User: The target is HutD from Alphaproteobacteria: MRLVRRGEGRATRWKNGGGVTHELAVWPDGADLSGFDARLSMAEVAADGPFSAFPGIDRTLAVLQGGPMRLFFGGAEVAVTADGPPLSFPGEAPVHAGLDAGPVLDLNIMTRRGAFSHRMVELSPGDGLPDGTVALVARGAVSAAGFDLAPGDALLAEGAGTMQGRVDRGRPLAVVLDCPENRQDARS

The starting design is a 66-residue minibinder: MKPFVDVTVTFKGLNGQRSELEIRIEVPEDAKNDDERVRRKVESIFRLLFPHLPVDEEDIEIRIKR

Structure prediction before any mutation:
Amino acid sequence: MRLVRRGEGRATRWKNGGGVTHELAVWPDGADLSGFDARLSMAEVAADGPFSAFPGIDRTLAVLQGGPMRLFFGGAEVAVTADGPPLSFPGEAPVHAGLDAGPVLDLNIMTRRGAFSHRMVELSPGDGLPDGTVALVARGAVSAAGFDLAPGDALLAEGAGTMQGRVDRGRPLAVVLDCPENRQDARS
Amino acid sequence: MKPFVDVTVTFKGLNGQRSELEIRIEVPEDAKNDDERVRRKVESIFRLLFPHLPVDEEDIEIRIKR
Repeated sequence: MRLVRRGEGRATRWKNGGGVTHELAVWPDGADLSGFDARLSMAEVAADGPFSAFPGIDRTLAVLQGGPMRLFFGGAEVAVTADGPPLSFPGEAPVHAGLDAGPVLDLNIMTRRGAFSHRMVELSPGDGLPDGTVALVARGAVSAAGFDLAPGDALLAEGAGTMQGRVDRGRPLAVVLDCPENRQDARS
Repeated sequence: MKPFVDVTVTFKGLNGQRSELEIRIEVPEDAKNDDERVRRKVESIFRLLFPHLPVDEEDIEIRIKR
């Protein structure tokens, strides 16, 4: 596994100037926004705005720092907070973000239906990483798997592999990918 | 112009911990005081946001703010 400090991923500034996205990992490696089967990213969101649509994609979002971030969709408004649960929604859903109190750092996992599914799970001290964990992301200070993480830092699996370890301190988010049996068996 | 209803949902997440979620929903005028219709809309939104949680068990509590 490898440590990625906050702000070290491949950065893309938004055209509207309202944020920056850091791509932490993509499956298959090197895939672009039209060809990924799974994509893990952090975004620094500084302005209200719509989310890009991703047909055929399931998406889960958590706030890592700042907020609340208000999500507007389907006649509903939901407050996402840095201590609240991750929220899932279809990538084609028309979602708009509103910022109440300034910039937000968020975490996104996106997976193509039929290729992968995912979960984002908050862990506690003493927990082992779930099977299929591909990333461990800090919301507060975390000690896990022999690393010390500050908010926004991440541990990433190497290549197409997964991670093993245990949480010693803090409550990080584990990002779990579940893939069809054939993908796992194809390594042989 | 459609009225809004504020709702708190208390539930147990995937990690086994109790969580709260604040939701504001837009409802038709004739549904704003109809608790059953409000609850059904909230359940639909909740299932969308938490597709991996068992929503048909008595693990969630919906409190309508009046």

How does it sit?

Reply: Its second strand pairs with the target's backbone at Gly75 and Glu77, while its helix and the following loop cover target Phe73, Leu87 and Ser88. All structures and binding effects here are a model's predictions, not measurements.

User: How does p.Glu22Ala + p.Ile45Leu + p.His52Asn fare? Binder Glu22 grazes target residues 77–79, Ile45 contacts target Phe73 and Ala76, and His52 engages target His118 and Arg119.

Reply: It is predicted to be strongly deleterious. Ala22 pairs with target Ala79, but Leu45 leaves Phe73 and Asn52 has no stable partner. Either loss may contribute.

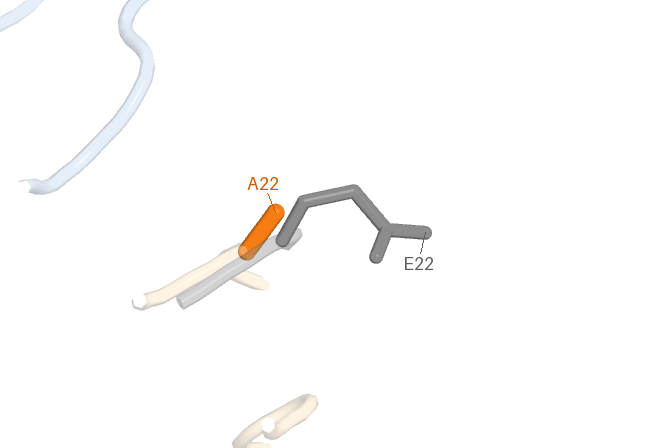
The p.Glu22Ala site, with no target residue close enough to draw; close-ups show old side chains gray, new ones orange and target residues blue. Here and below, any dashes link polar atoms that lie close in one sampled model; the text goes by what most predictions agree on, which may be fewer bonds.

User: What about p.Gln17Arg + p.Ser19Glu + p.Phe50Gln? On the second strand, Gln17 grazes target Arg171 and Ser19 lacks a partner; loop residue Phe50 rests against target Pro85 and Leu87.

Reply: This variant is predicted to improve binding and becomes the current lead. Arg17 forms a salt bridge with target Glu122, Glu19 meets Pro85, and Gln50 hydrogen-bonds to target Pro86's backbone. These gains apparently outweigh placing Arg17 near Arg171 and Glu19 near Glu122.

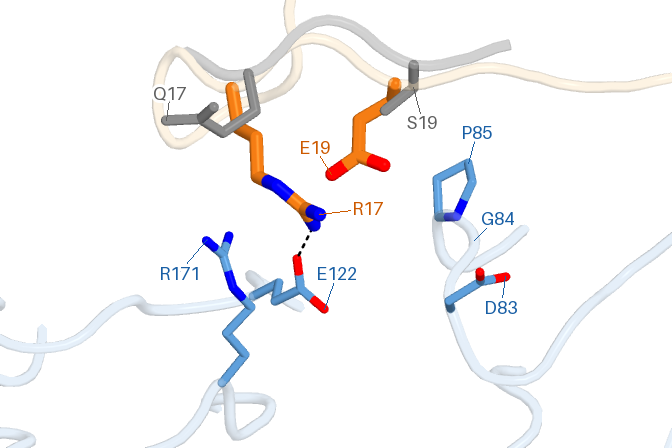
Edits p.Gln17Arg + p.Ser19Glu beside target Pro85, Glu122 and Arg171.

User: And p.Leu48Val + p.Leu49Asp + p.Gln50Asn? Both helix leucines touch target Phe73, and Gln50 bonds to target Pro86.

Reply: It is computed to be highly unfavorable. No reliable binding arrangement emerges, perhaps because aspartate puts charge against a hydrophobic patch, though the edits cannot be separated.

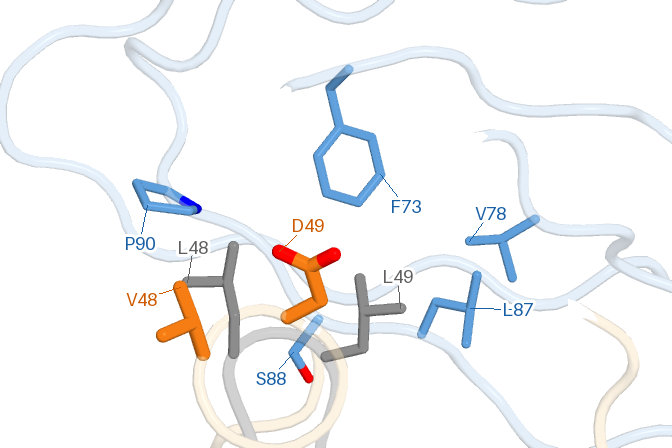
Edits p.Leu48Val + p.Leu49Asp laid onto the earlier pose, near target Phe73 and Leu87.

User: What does p.Asn15Ile do? This loop asparagine hydrogen-bonds to target Glu122's backbone.

Reply: It is predicted to impair binding. Isoleucine only brushes the target, and its side chain cannot hydrogen-bond, which probably explains the cost.

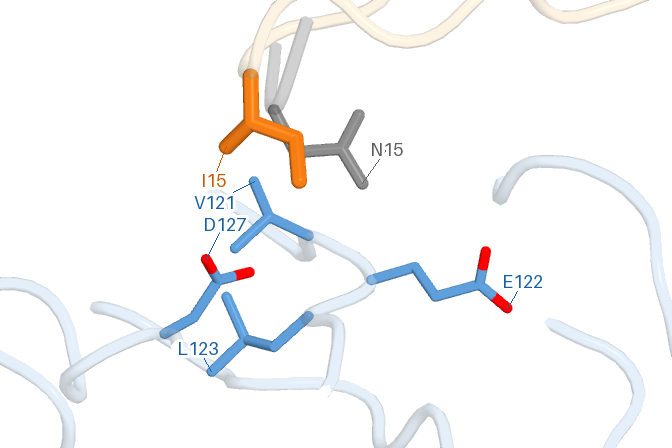
Edit p.Asn15Ile beside target Glu122, Leu123 and Asp127.

User: How about p.Arg17Phe + p.Ile23Val + p.Pro51Asn? The old residues contact target Glu122, Val78 and Ser88, respectively.

Reply: The prediction is unfavorable. Val23 keeps its contact and Asn51 bonds to target Asp58, but the salt bridge disappears, as do the hydrogen bonds from binder Gln50 and His52, plausibly a poor trade.

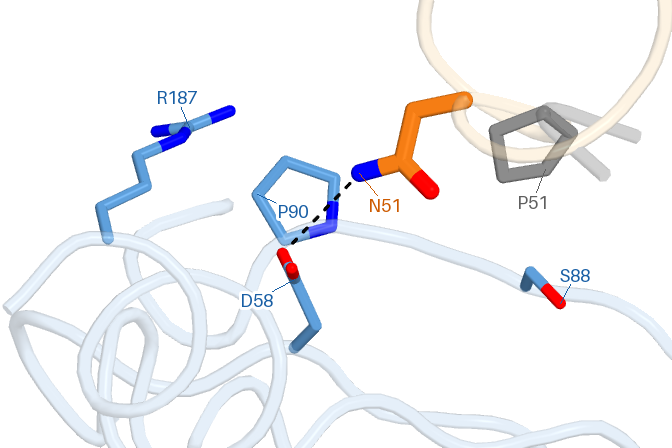
Edit p.Pro51Asn near target Asp58, Ser88 and Pro90.

User: And p.Glu22Tyr + p.Ile25Asn + p.Leu53Val? Glu22 pairs with target Ala79, Ile25 skims target Gly75 and Ala76, and Leu53 has no lasting contact.

Reply: This is predicted to be neutral, so the current lead stays. Binder Lys41 gains a bond to Gly75, but the edited positions behave as before, with Tyr22 presumably tolerated because its pairing uses the backbone.

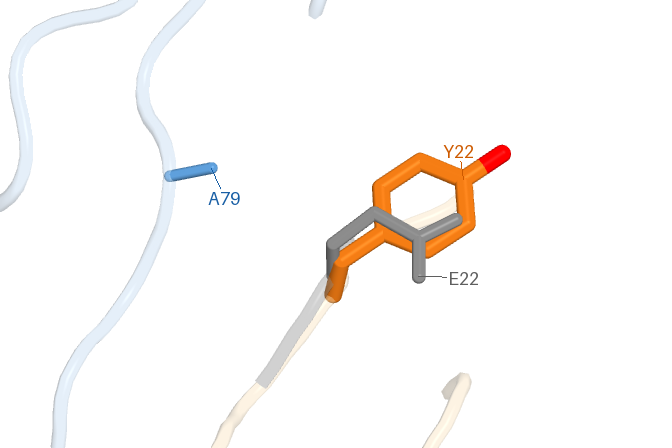
Edit p.Glu22Tyr beside target Ala79.

User: What of p.Arg24Tyr + p.Leu48Ser + p.Gln50Val? These positions contact target Glu77, Phe73 and Pro86, respectively.

Reply: Binding is predicted to be severely impaired. The binder cannot be placed with confidence; losing both a hydrophobic side chain and a hydrogen-bonding one may be why.

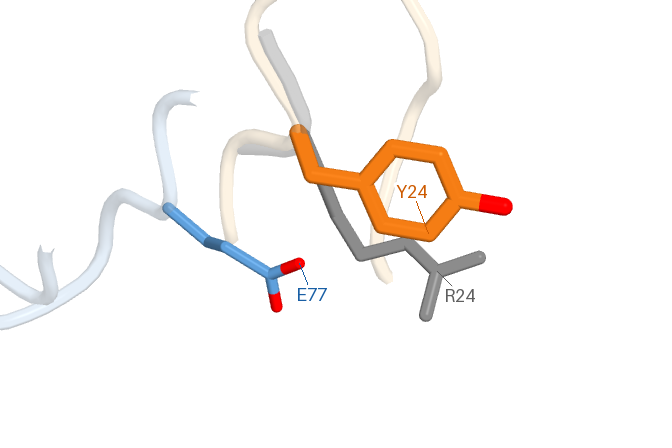
Edit p.Arg24Tyr beside target Glu77.

User: And p.Leu14His + p.Asn15Glu + p.Ile25Tyr? Leu14 touches target Arg119 and Val121, Asn15 bonds to target Glu122, and Ile25 skims target Gly75.

Reply: Together they are computed to be very unfavorable. His14 and Tyr25 sit much as before, while Glu15 meets Val121 but loses the hydrogen bond. That loss, with added negative charge near Glu122, may matter, even though binder Arg17 now bonds to that backbone.

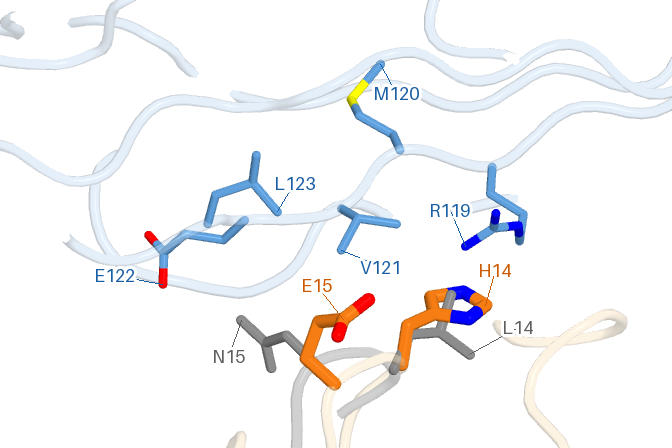
Edits p.Leu14His + p.Asn15Glu near target Arg119, Val121 and Glu122.

User: What does p.Glu19Tyr do? Glu19 lies against target Pro85, near target Glu122.

Reply: It is predicted to be beneficial and joins the current lead. Tyr19 covers target Gly84 and Pro85 and hydrogen-bonds to Glu122, possibly turning repulsion into attraction.

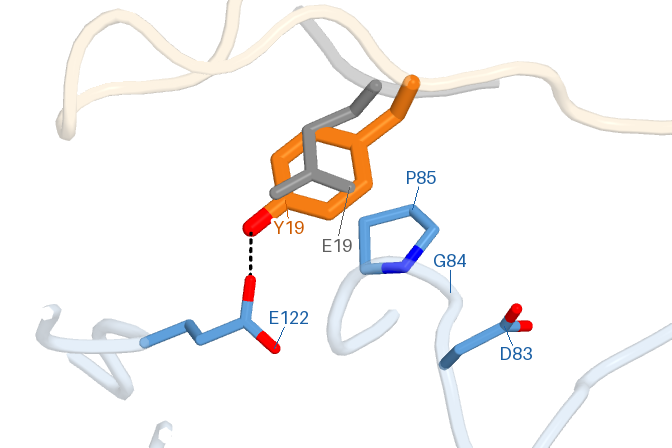
Edit p.Glu19Tyr beside target Gly84, Pro85 and Glu122.

User: How about p.Met1Gly + p.Leu49Thr + p.His52Asn? Met1 has no partner, Leu49 contacts target Phe73, Val78, Leu87 and Ser88, and His52 engages target His118 and Arg119.

Reply: The variant is computed to be favorable and becomes the current lead. Gly1 stays free, Thr49 keeps all but Val78, and Asn52 keeps only Arg119. The contacts do not explain the gain.

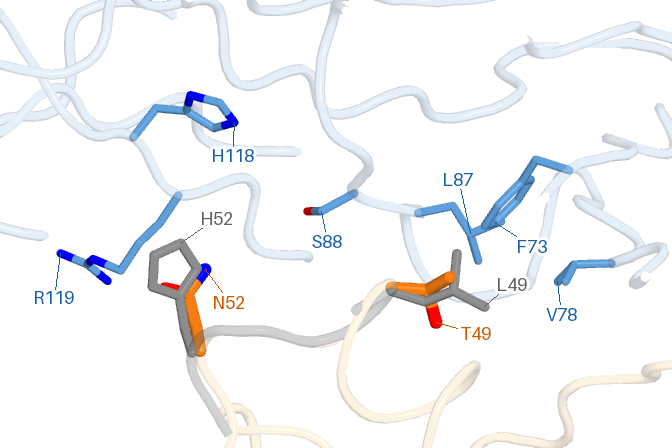
Edits p.Leu49Thr + p.His52Asn near target Phe73, Ser88 and Arg119.

User: And p.Leu21Phe + p.Arg24Leu + p.Leu48Lys? Leu21 touches target Val78, Pro85 and Leu87, Arg24 pairs with target Glu77, and Leu48 covers target Phe73 and Pro90.

Reply: A strongly deleterious effect is predicted. Leu24 preserves the pairing, but Phe21 loses Leu87 and Lys48 leaves both partners, suggesting poorer hydrophobic coverage.

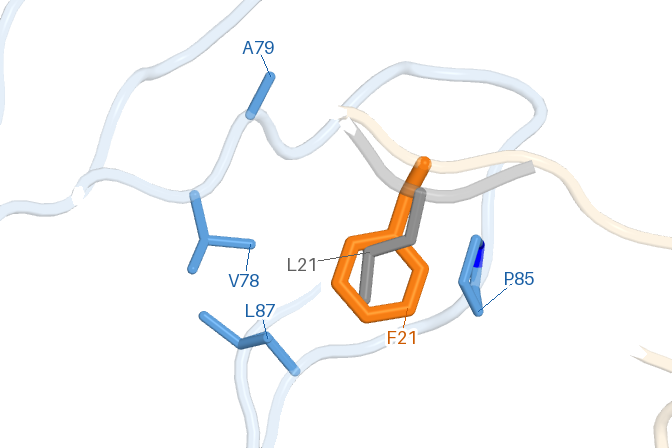
Edit p.Leu21Phe near target Val78, Pro85 and Leu87.

User: What about p.Arg24His + p.Leu48Phe + p.Gln50Trp, at the contacts with target Glu77, Phe73 and Pro86?

Reply: It is predicted to impair binding greatly. His24 still pairs, but Phe48 retains only target Pro90 and Trp50 finds no stable contact. The larger rings may fit poorly.

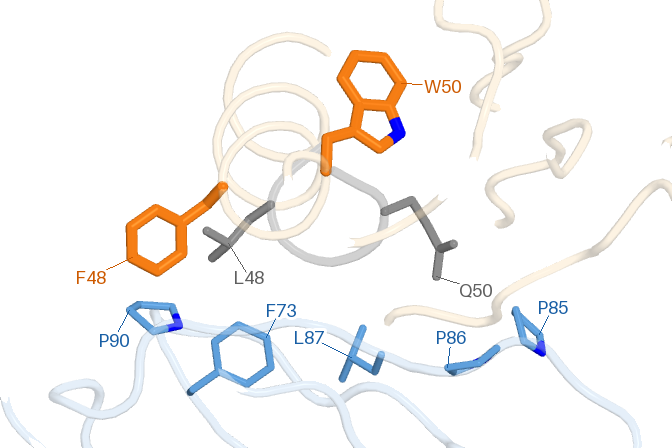
Edits p.Leu48Phe + p.Gln50Trp near target Phe73, Pro86 and Pro90.

User: What does p.Ile60Leu do? This third-strand residue has no stable target contact.

Reply: It is predicted to be neutral and is not kept. Leu60 also stays off the target, probably why it matters little, although binder Leu21 loses target Leu87.

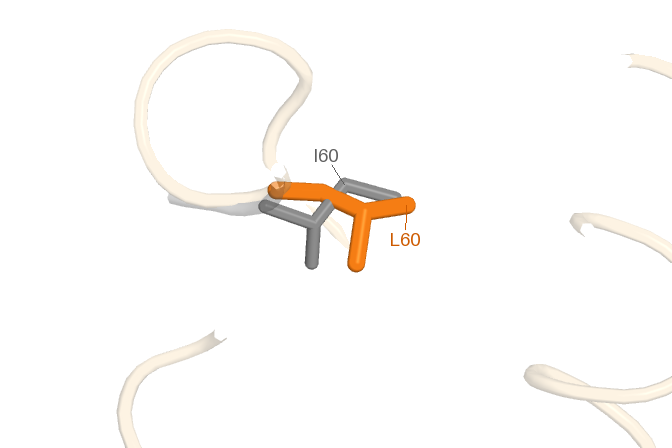
The p.Ile60Leu site, with no target residue nearby.

User: And p.Gln50Phe, where glutamine bonds to target Pro86's backbone?

Reply: This reversion is computed to be highly unfavorable. Phe50 rests on target Pro85 and Leu87, while binder Leu21 loses Leu87. Since the previous, neutral variant loses that same contact, the missing hydrogen bond is the likelier cause.

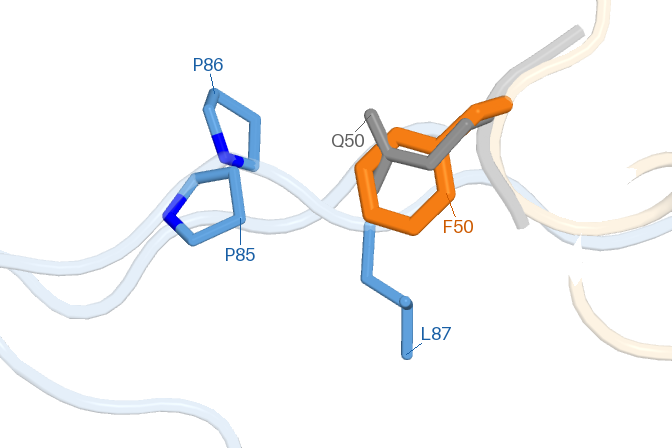
Edit p.Gln50Phe beside target Pro85, Pro86 and Leu87.

User: How about p.Tyr19Glu? Tyr19 contacts target Gly84, Pro85 and Glu122.

Reply: Predicted binding is about unchanged, so Tyr19 stays. Glu19 again touches Pro85 near Glu122. New contacts from binder Leu14 and Asn52 may compensate, so tyrosine's advantage seems to depend on context.

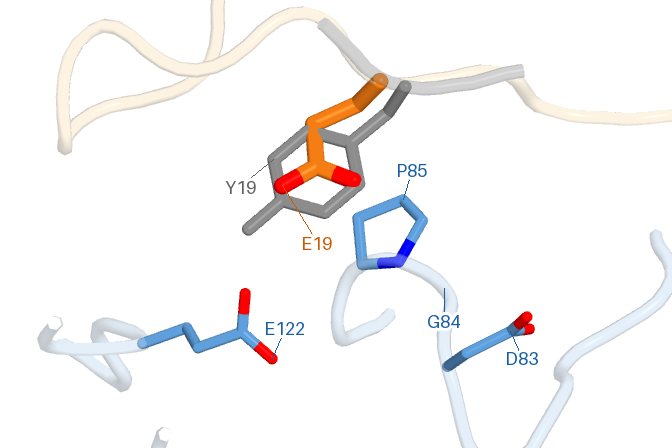
Edit p.Tyr19Glu near target Pro85 and Glu122.

User: What of p.Pro3Ala, at a loop position with no target partner?

Reply: It is computed to be neutral and is not kept. Ala3 likewise makes no lasting contact, the likely reason.

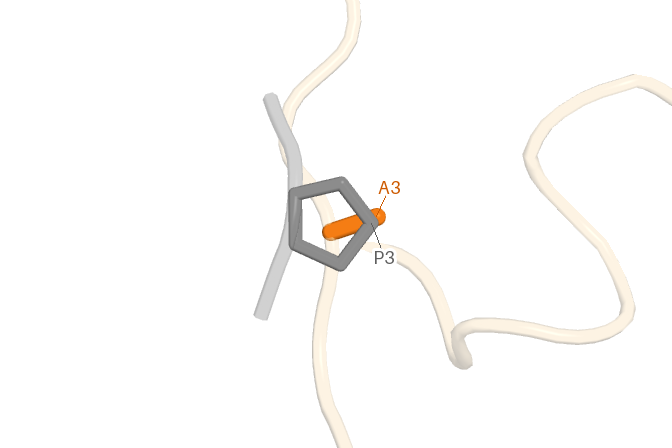
The p.Pro3Ala site, with no target residue nearby.

User: Which design is best overall?

Reply: The current lead, predicted to bind far better than the start, carries p.Met1Gly + p.Gln17Arg + p.Ser19Tyr + p.Leu49Thr + p.Phe50Gln + p.His52Asn: GKPFVDVTVTFKGLNGRRYELEIRIEVPEDAKNDDERVRRKVESIFRLTQPNLPVDEEDIEIRIKR

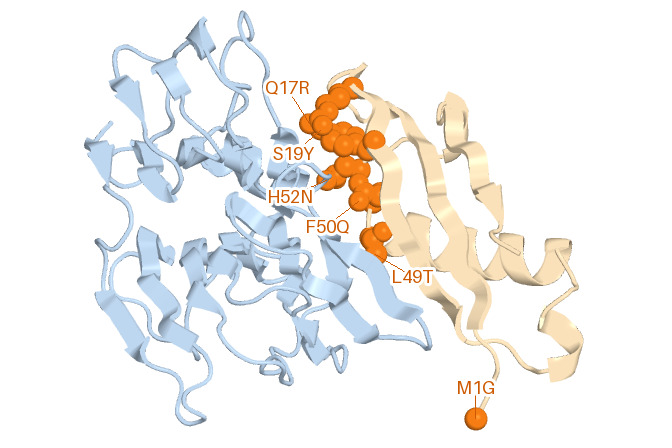
The final complex, target pale blue and binder pale orange, with changed side chains as orange spheres.

User: What does this target want from a binder?

Reply: The predictions favor backbone pairing through binder positions 22, 24 and 26, with Leu21 and Leu48 covering the hydrophobic patch around target Val78 and Phe73, and threonine fitting at 49. Single edits support hydrogen-bonding amides on the binder, Asn15 and especially Gln50. Binder Arg17 and Tyr19 suit target Glu122, though the evidence is less clear.

The predictions disfavor hydrophobic replacements at 15 and 50. Replacing Leu48 or putting aspartate at 49 also looks risky, although those edits appear only in combinations.